Side-chain replacements in a nanobody modelled against TonB

A leucine on a strand of the target, the energy transducer TonB from Sphingomonadales, lies against an alanine and two aromatic rings of the starting binder, a 116-residue nanobody (VHH). Every structure and outcome here is computed by a prediction model, with no laboratory measurement.

Target sequence: MAFNLTPGLRRRPDRPAAAPYGPPAPPSSAPGDSERVGTAPNGEPLYAAQWYEEPRAEMLRSYLSTARGPGWGLIACRTAPDFRVEDCVPLDEYPQGSQINRSVLAAAWEFRVRPPRRGGESLVGAWVRIRIDYDLRRQP

Starting nanobody: EVQLVESGGGLVQPGRSLTLSCAASGFTISGRAMGWYRQAPGKQRELVAAILGDLEYYADSVKGRFTISRDNAKNSIYLQMNSLRPEDTALYYCAAYDREEGGFYWGQGTQVTVSS

Backbone model:
Amino acid sequence: MAFNLTPGLRRRPDRPAAAPYGPPAPPSSAPGDSERVGTAPNGEPLYAAQWYEEPRAEMLRSYLSTARGPGWGLIACRTAPDFRVEDCVPLDEYPQGSQINRSVLAAAWEFRVRPPRRGGESLVGAWVRIRIDYDLRRQP
Amino acid sequence: EVQLVESGGGLVQPGRSLTLSCAASGFTISGRAMGWYRQAPGKQRELVAAILGDLEYYADSVKGRFTISRDNAKNSIYLQMNSLRPEDTALYYCAAYDREEGGFYWGQGTQVTVSS
């Protein structure tokens, strides 16, 4: 199951999405392994991201001030020590032309994500896909 | 069948320019993340430049020297490479993000060699 922060720029801790539309959780004798969601730019597996620390909404809002929402941006990044990410590349955005991905790429140095896990091991240096939702609950 | 075909590589002296082209077929490039990546011997493939909508994104090592562009009518992207340096020597790949499979389509690459 791909891990995304929705709706908007925050996690939904008290109402986790029912998974009728997502892939089922794997039957697991090694729970917590990261889901492969594609292929990274270097040819290695691309995994769903999991936040170590969710970005603060006010921090993301300052980066998104020039973007046109509501919508989302999608990037791929290489995980690095201390839960950081590096070498991010743009993947997609919605709406097309919203400039959300420009803001997401600019904010990425502040992101803290867990490295992907495989067989119970954390794989620092492996790649993750990060989706950021932009929620326009209040007009600027 | 999705294909990306790069062209325009070659051997050039430092300080000279080259333009790389990438023609896409089997899909429309409009609205997709497209980019140029390069791989030097013994190194990992790295992003050089990407284009997504109005976003142009460049690696720090090429900012101010390289320019990515898109021509939707020709279903092609380009990389204008100015002020070439020996460290730009690499096999250059065109890439497109596949949102359905979550990976990248790749071309076969075009070699750029910068030497005196």

Numbering is sequential along each chain and follows no antibody scheme. The leucine is target L91, met by A33, Y97 and F104 from the binder's first and third binding loops, CDR1 and CDR3. CDR2 covers target P90, D92, E93 and a nearby helix, while framework residues Y37 and W106 rest on the target's loop residue P41. Each step is compared with the reference, the best design up to that point.

Step 1. With L52Y and L55E in place in CDR2, predicted binding is weaker than for the reference. Binder L52 lies against target D92, E93 and N101. The tyrosine trades N101 for P90 and forms hydrogen bonds to target D92, Q96 and the E93 backbone. Binder E55 gains a salt bridge to target R102 but gives up the leucine's contact with P90. The new polar bonds may not repay the cost of shedding water, although the two replacements cannot be judged separately. Neither is kept.

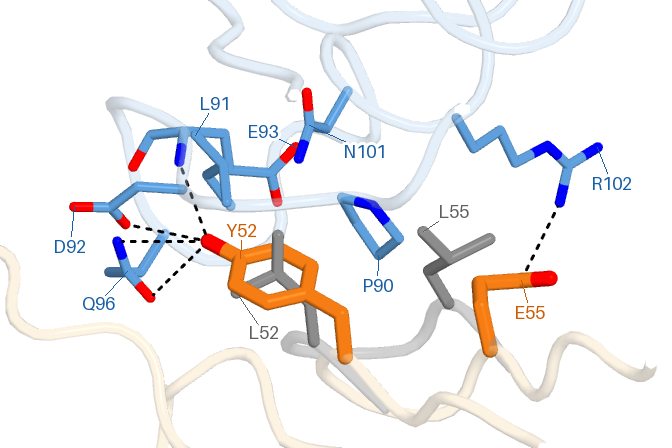
L52Y and L55E near target P90, D92, E93, Q96 and R102, with old side chains gray, new ones orange and target residues blue. In every panel, a dashed line is a polar contact in that particular model; the text goes by what most predictions agree on, which may be fewer bonds.

Step 2. L52S is expected to weaken binding greatly. The variant cannot be placed reliably on the target, so its contacts are unknown. Serine is probably too short and polar to cover the surface of target D92, E93 and N101 as leucine does. Binder L52 stays.

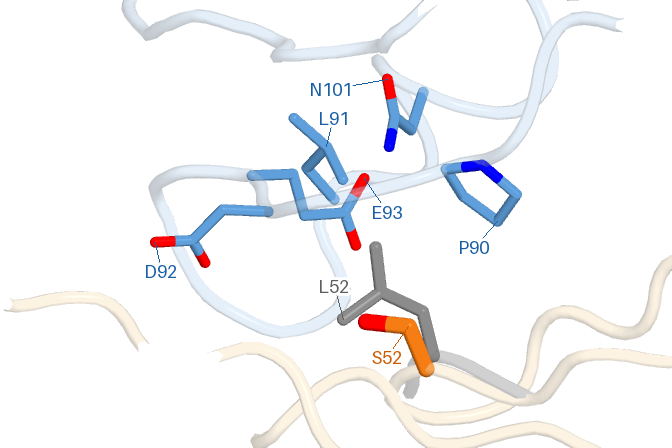
L52S, superimposed on the reference pose, beside target D92, E93 and N101.

Step 3. The model suggests that Y97F with F104W, both in CDR3, leaves affinity far lower than before. In the reference, binder Y97 touches target L74 and L91, and binder F104 touches target A40, P41 and L91. One ring loses a hydroxyl and the other grows, but no dependable complex emerges to show which change matters. The pair is discarded.

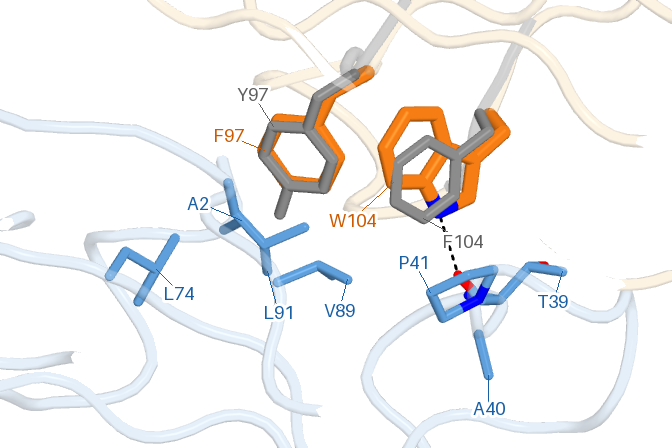
Y97F and F104W among target A40, P41, L74 and L91.

Step 4. Introduced into the reference, L52F produces a predicted loss in binding. The ring keeps the leucine's contacts with target D92, E93 and N101 and adds P90, so the contacts alone do not explain the loss. A branched aliphatic side chain may fit this surface better than a flat ring. Leucine is retained.

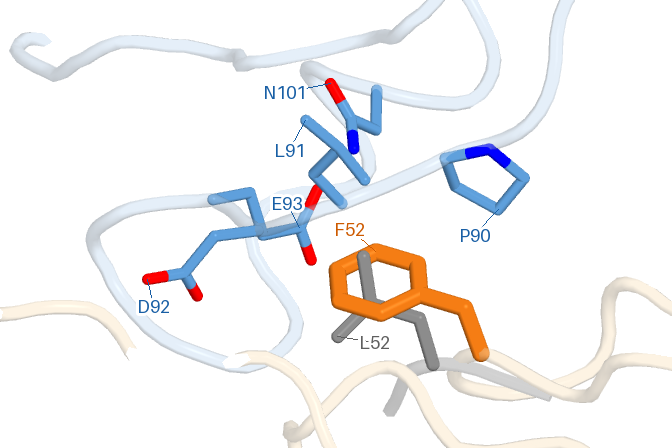
L52F against target P90, D92, E93 and N101.

Step 5. For Y57G with R99K, the computed consequence for complex formation is a large loss. Binder Y57 in CDR2 ordinarily rests on L105 of the target helix, and binder R99 in CDR3 forms a salt bridge with target D92. The variant has no trustworthy placement. Glycine removes a side chain and may loosen the backbone, while lysine keeps the charge but lacks arginine's broad hydrogen-bonding group. Either could contribute, and both are dropped.

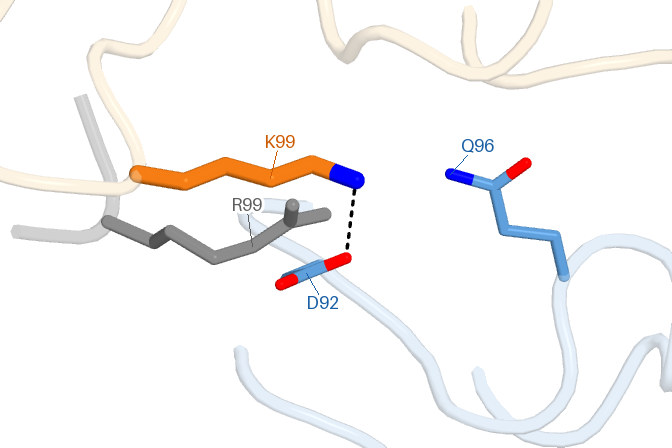
R99K with target D92 and Q96.

Step 6. The expected effect of D54V and G102L on affinity is strongly detrimental. Binder D54 in CDR2 only grazes target R102, whereas binder G102 in CDR3 makes a main-chain hydrogen bond with the backbone of target T39. Leucine might crowd that close approach or disfavor a turn that glycine allows, but the variant's geometry is too uncertain to tell, and the valine may share responsibility. The reference stands.

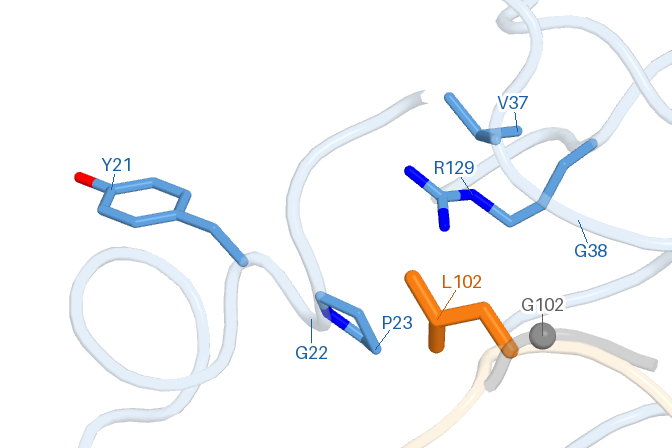
G102L near target Y21, P23, V37, G38 and R129.

Step 7. With A33L and R99Y in place, modelled binding is much weaker than for the reference. The small binder A33 in CDR1 sits directly on target L91, where a leucine may lack room. Tyrosine at binder position 99 cannot reproduce the salt bridge to target D92. No reliable structure distinguishes these explanations, and neither replacement is carried forward.

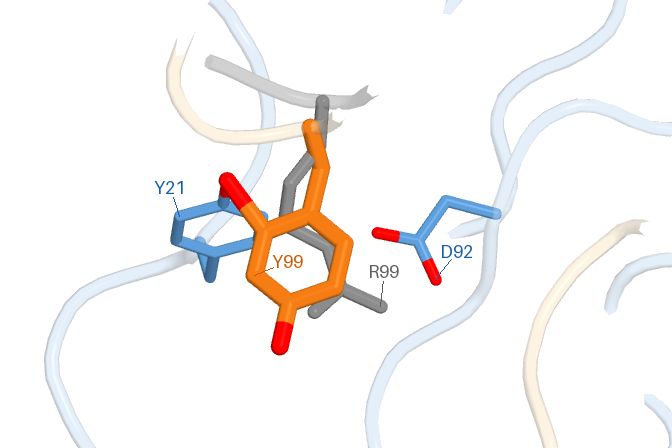
R99Y with target Y21 and D92.

Step 8. Y97M together with G103H is expected to weaken binding sharply. A flexible chain replaces the binder ring that covers target L74 and L91, and a bulky histidine replaces a CDR3 glycine that just brushes target T39. The new contacts cannot be established. Loss of the ring is a plausible cause, though this pair does not isolate it. Both are set aside.

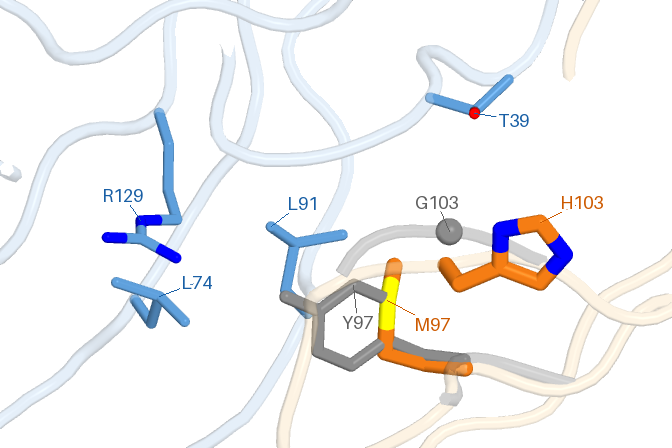
Y97M and G103H, superimposed on the reference pose, with target T39, L74, L91 and R129.

Step 9. The model suggests that L55Y with Y97L leaves affinity far lower than before. The binder leucine on target P90 and R102 becomes aromatic, and the binder ring on target L74 and L91 becomes aliphatic. No credible arrangement of the complex results. Shape may matter as well as hydrophobicity at one or both positions, and the reference is unchanged.

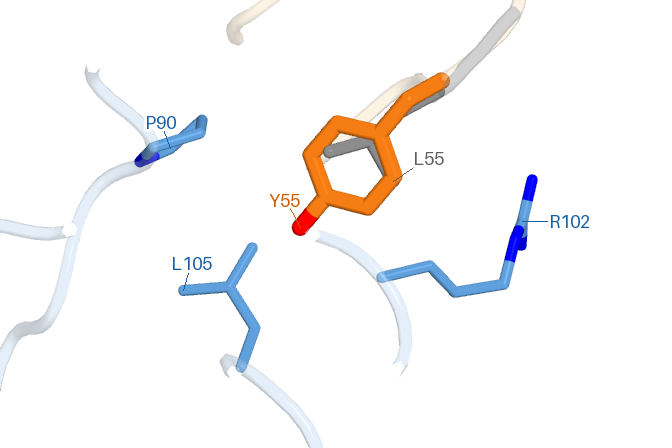
L55Y, superimposed on the reference pose, beside target P90, R102 and L105.

Step 10. Introduced into the reference, Y57A produces essentially no change in predicted binding. The tyrosine's contact with target L105 disappears, and alanine makes no lasting contact in its place, so this ring appears dispensable. The loss in step 5 therefore more likely reflects R99K, a backbone effect of glycine, or their combination. The alanine is not adopted.

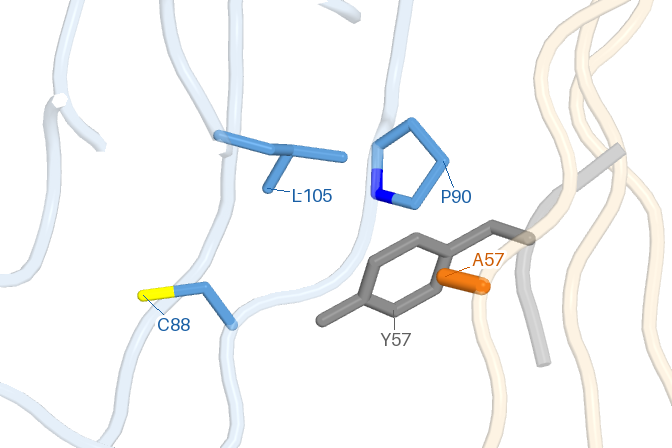
Y57A with target C88, P90 and L105.

Step 11. For S30Q in CDR1, the computed consequence for complex formation is a gain. Binder S30 lies at the edge of the interface, scarcely reaching target Q96, and the glutamine has no persistent target contact. The contacts do not account for the improvement, which could be an indirect effect on the loop. S30Q enters the reference.

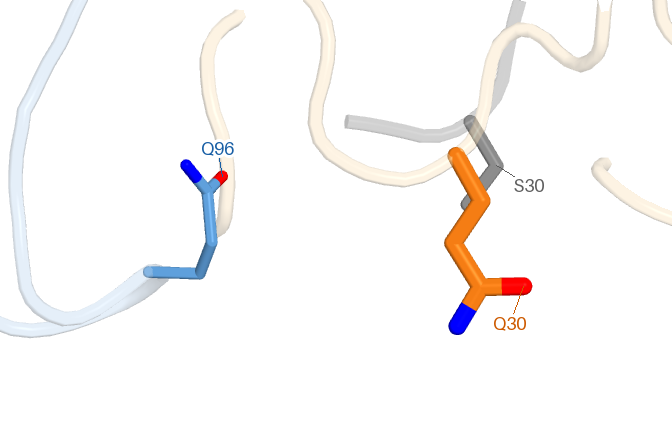
S30Q near target Q96.

Step 12. The expected effect of G31A and G103E on affinity is beneficial. Binder position 31 only skims target Q96, before and after. Binder E103, however, lies against target G38 and forms a hydrogen bond to T39, which the glycine hardly reaches. Framework R45 also gains a hydrogen bond to the backbone of target P41. The contacts point to the glutamate, whose carboxylate suits the hydrogen-bond donors of a threonine, but alanine may help by stiffening CDR1. Both join S30Q in the reference.

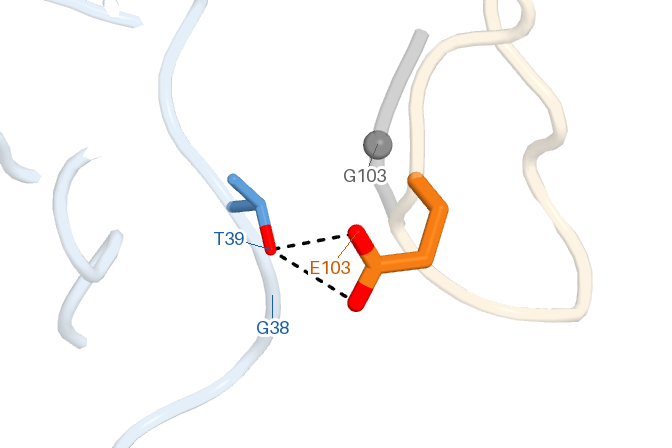
G103E beside target G38 and T39.

Step 13. With Y57L and Y97F in place, predicted binding is stronger than for the reference. Binder Y57, which in this reference rests on target P90 and L105, gives way to a leucine that only lightly touches those residues, C88 and V89. Binder F97 keeps the tyrosine's contact with target L91 and adds D92. Elsewhere, binder Q44 gains hydrogen bonds to target N42 and E44, and binder L52 reaches target P90. Removing the hydroxyl may let the ring settle more favorably, though neither replacement is tested alone. Both are kept. Y97F is evidently tolerated here, which suggests that F104W or the different background underlies the loss in step 3.

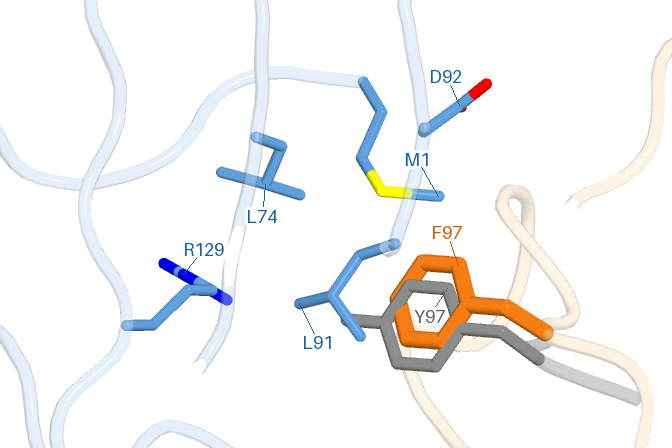
Y97F among target L74, L91, D92 and R129.

Step 14. F97W with F104W is expected to weaken binding. Both tryptophans still touch target L91. Binder W97 exchanges target D92 for L46, and binder W104 keeps target P41 while adding a hydrogen bond to the T39 backbone. Hydrogen bonds are lost, however, from binder Q44, R45 and D54 to target N42, the P41 backbone and Q99, respectively. The larger rings may shift the nanobody enough to disturb these outlying bonds. Both phenylalanines stay.

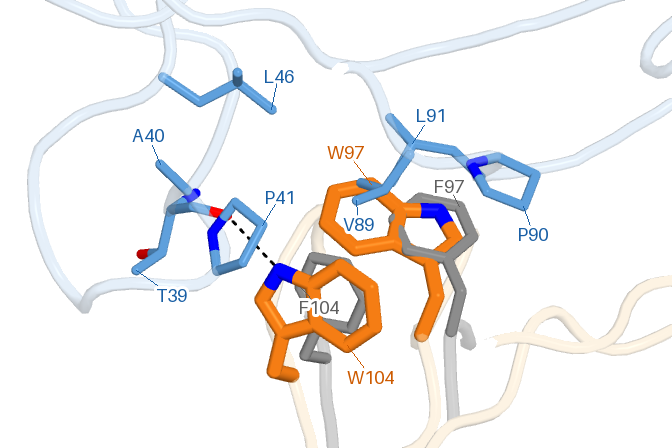
F97W and F104W with target T39, P41, L46 and L91.

Step 15. The model suggests that F97M leaves affinity much lower than before. Methionine still touches target L91 but no longer reaches D92. Binder Q44 loses its hydrogen bond to target N42, and binder E103 loses its bond to the target T39 backbone. Because this replacement is made alone, it gives the clearest sign that hydrophobicity is insufficient at position 97, where a rigid ring probably helps seat the wider interface. It is not retained.

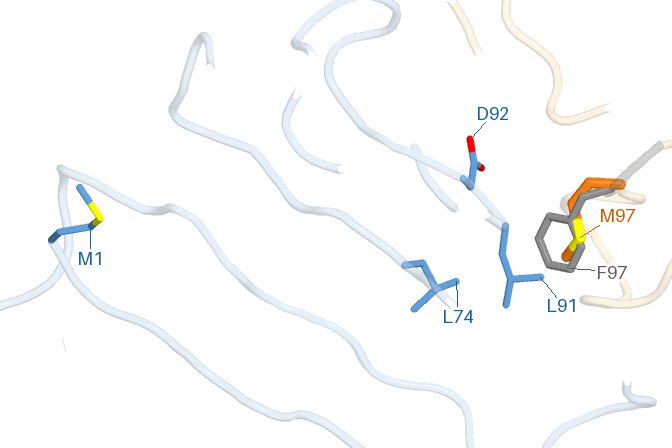
F97M near target L74, L91 and D92.

Step 16. Introduced into the reference, L52Y and D54Q produce a large predicted loss in binding. Binder Y52 keeps all the leucine's contacts and adds hydrogen bonds to target D92 and the E93 backbone. Binder Q54 loses the aspartate's hydrogen bond to target Q99 and finds no stable partner. Binder R45 also releases the target P41 backbone, and binder A50 leaves target P90. The result agrees with a poor fit for rings at position 52, although D54Q may contribute. Neither is kept.

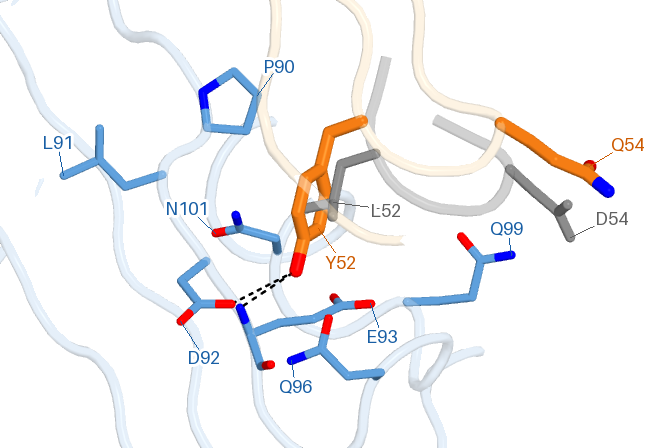
L52Y and D54Q with target P90, D92, E93, Q99 and N101.

Step 17. For F97Y with E103Q, the computed consequence for complex formation is a loss. The restored tyrosine touches target L91 but not D92, and the glutamine only grazes target T39, giving up the glutamate's hydrogen bonds and its contact with G38. Binder G102 regains its backbone bond to target T39 and binder F104 reaches target A40, but the hydrogen bonds from framework Q44 and R45 disappear. A neutral amide may be a poorer acceptor here than a carboxylate, though its effect cannot be separated from that of the returning hydroxyl. Both are dropped.

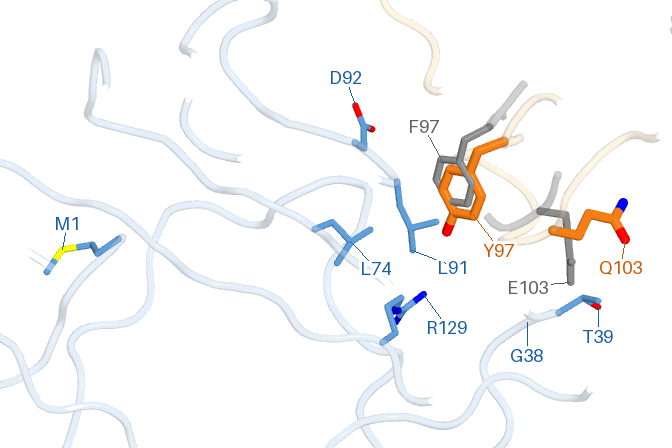
F97Y and E103Q with target G38, T39, L91 and D92.

The best design overall is the reference established in step 13, which carries S30Q, G31A, Y57L, Y97F and G103E. It is predicted to bind far better than the starting nanobody, and its interface is modelled with confidence.

Final nanobody: EVQLVESGGGLVQPGRSLTLSCAASGFTIQARAMGWYRQAPGKQRELVAAILGDLELYADSVKGRFTISRDNAKNSIYLQMNSLRPEDTALYYCAAFDREEGEFYWGQGTQVTVSS

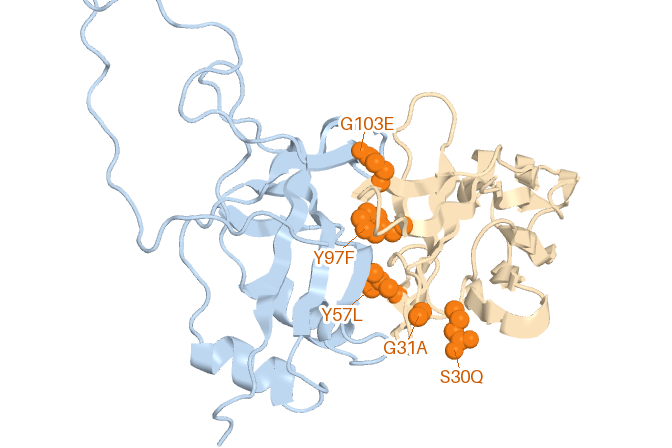
The final complex, with the target pale blue, the binder pale orange and side chains that differ from the start as orange spheres.

The predictions favor a binder that surrounds target L91 with a small side chain at position 33 and phenyl rings at 97 and 104. Target P41 is covered by binder Y37, F104 and W106, and target V89 and P90 by the aliphatic binder residues L47, A50, L52 and L55. At position 52, leucine is preferred to both serine and phenylalanine.

Around this core, the favored design places arginine at 99 against target D92, glutamate at 103 against target T39 and aspartate at 54 against target Q99, while framework Q44 and R45 form hydrogen bonds to target P41, N42 and E44. Support for these polar pairings comes from modelled contacts and combined replacements, so their individual worth is uncertain. Glutamine at binder position 30 is favored without a steady contact, and position 57 needs no ring.

The predictions disfavor methionine at binder position 97 and, on the weaker evidence of paired replacements, leucine at 97, tryptophan at 97 or 104, tyrosine at 52, added bulk at 33 or 102, and replacement of L55 or R99. They give little reason to enlarge a core side chain for the sake of an extra hydrogen bond, since the variants that gain one in this way are all expected to bind more weakly.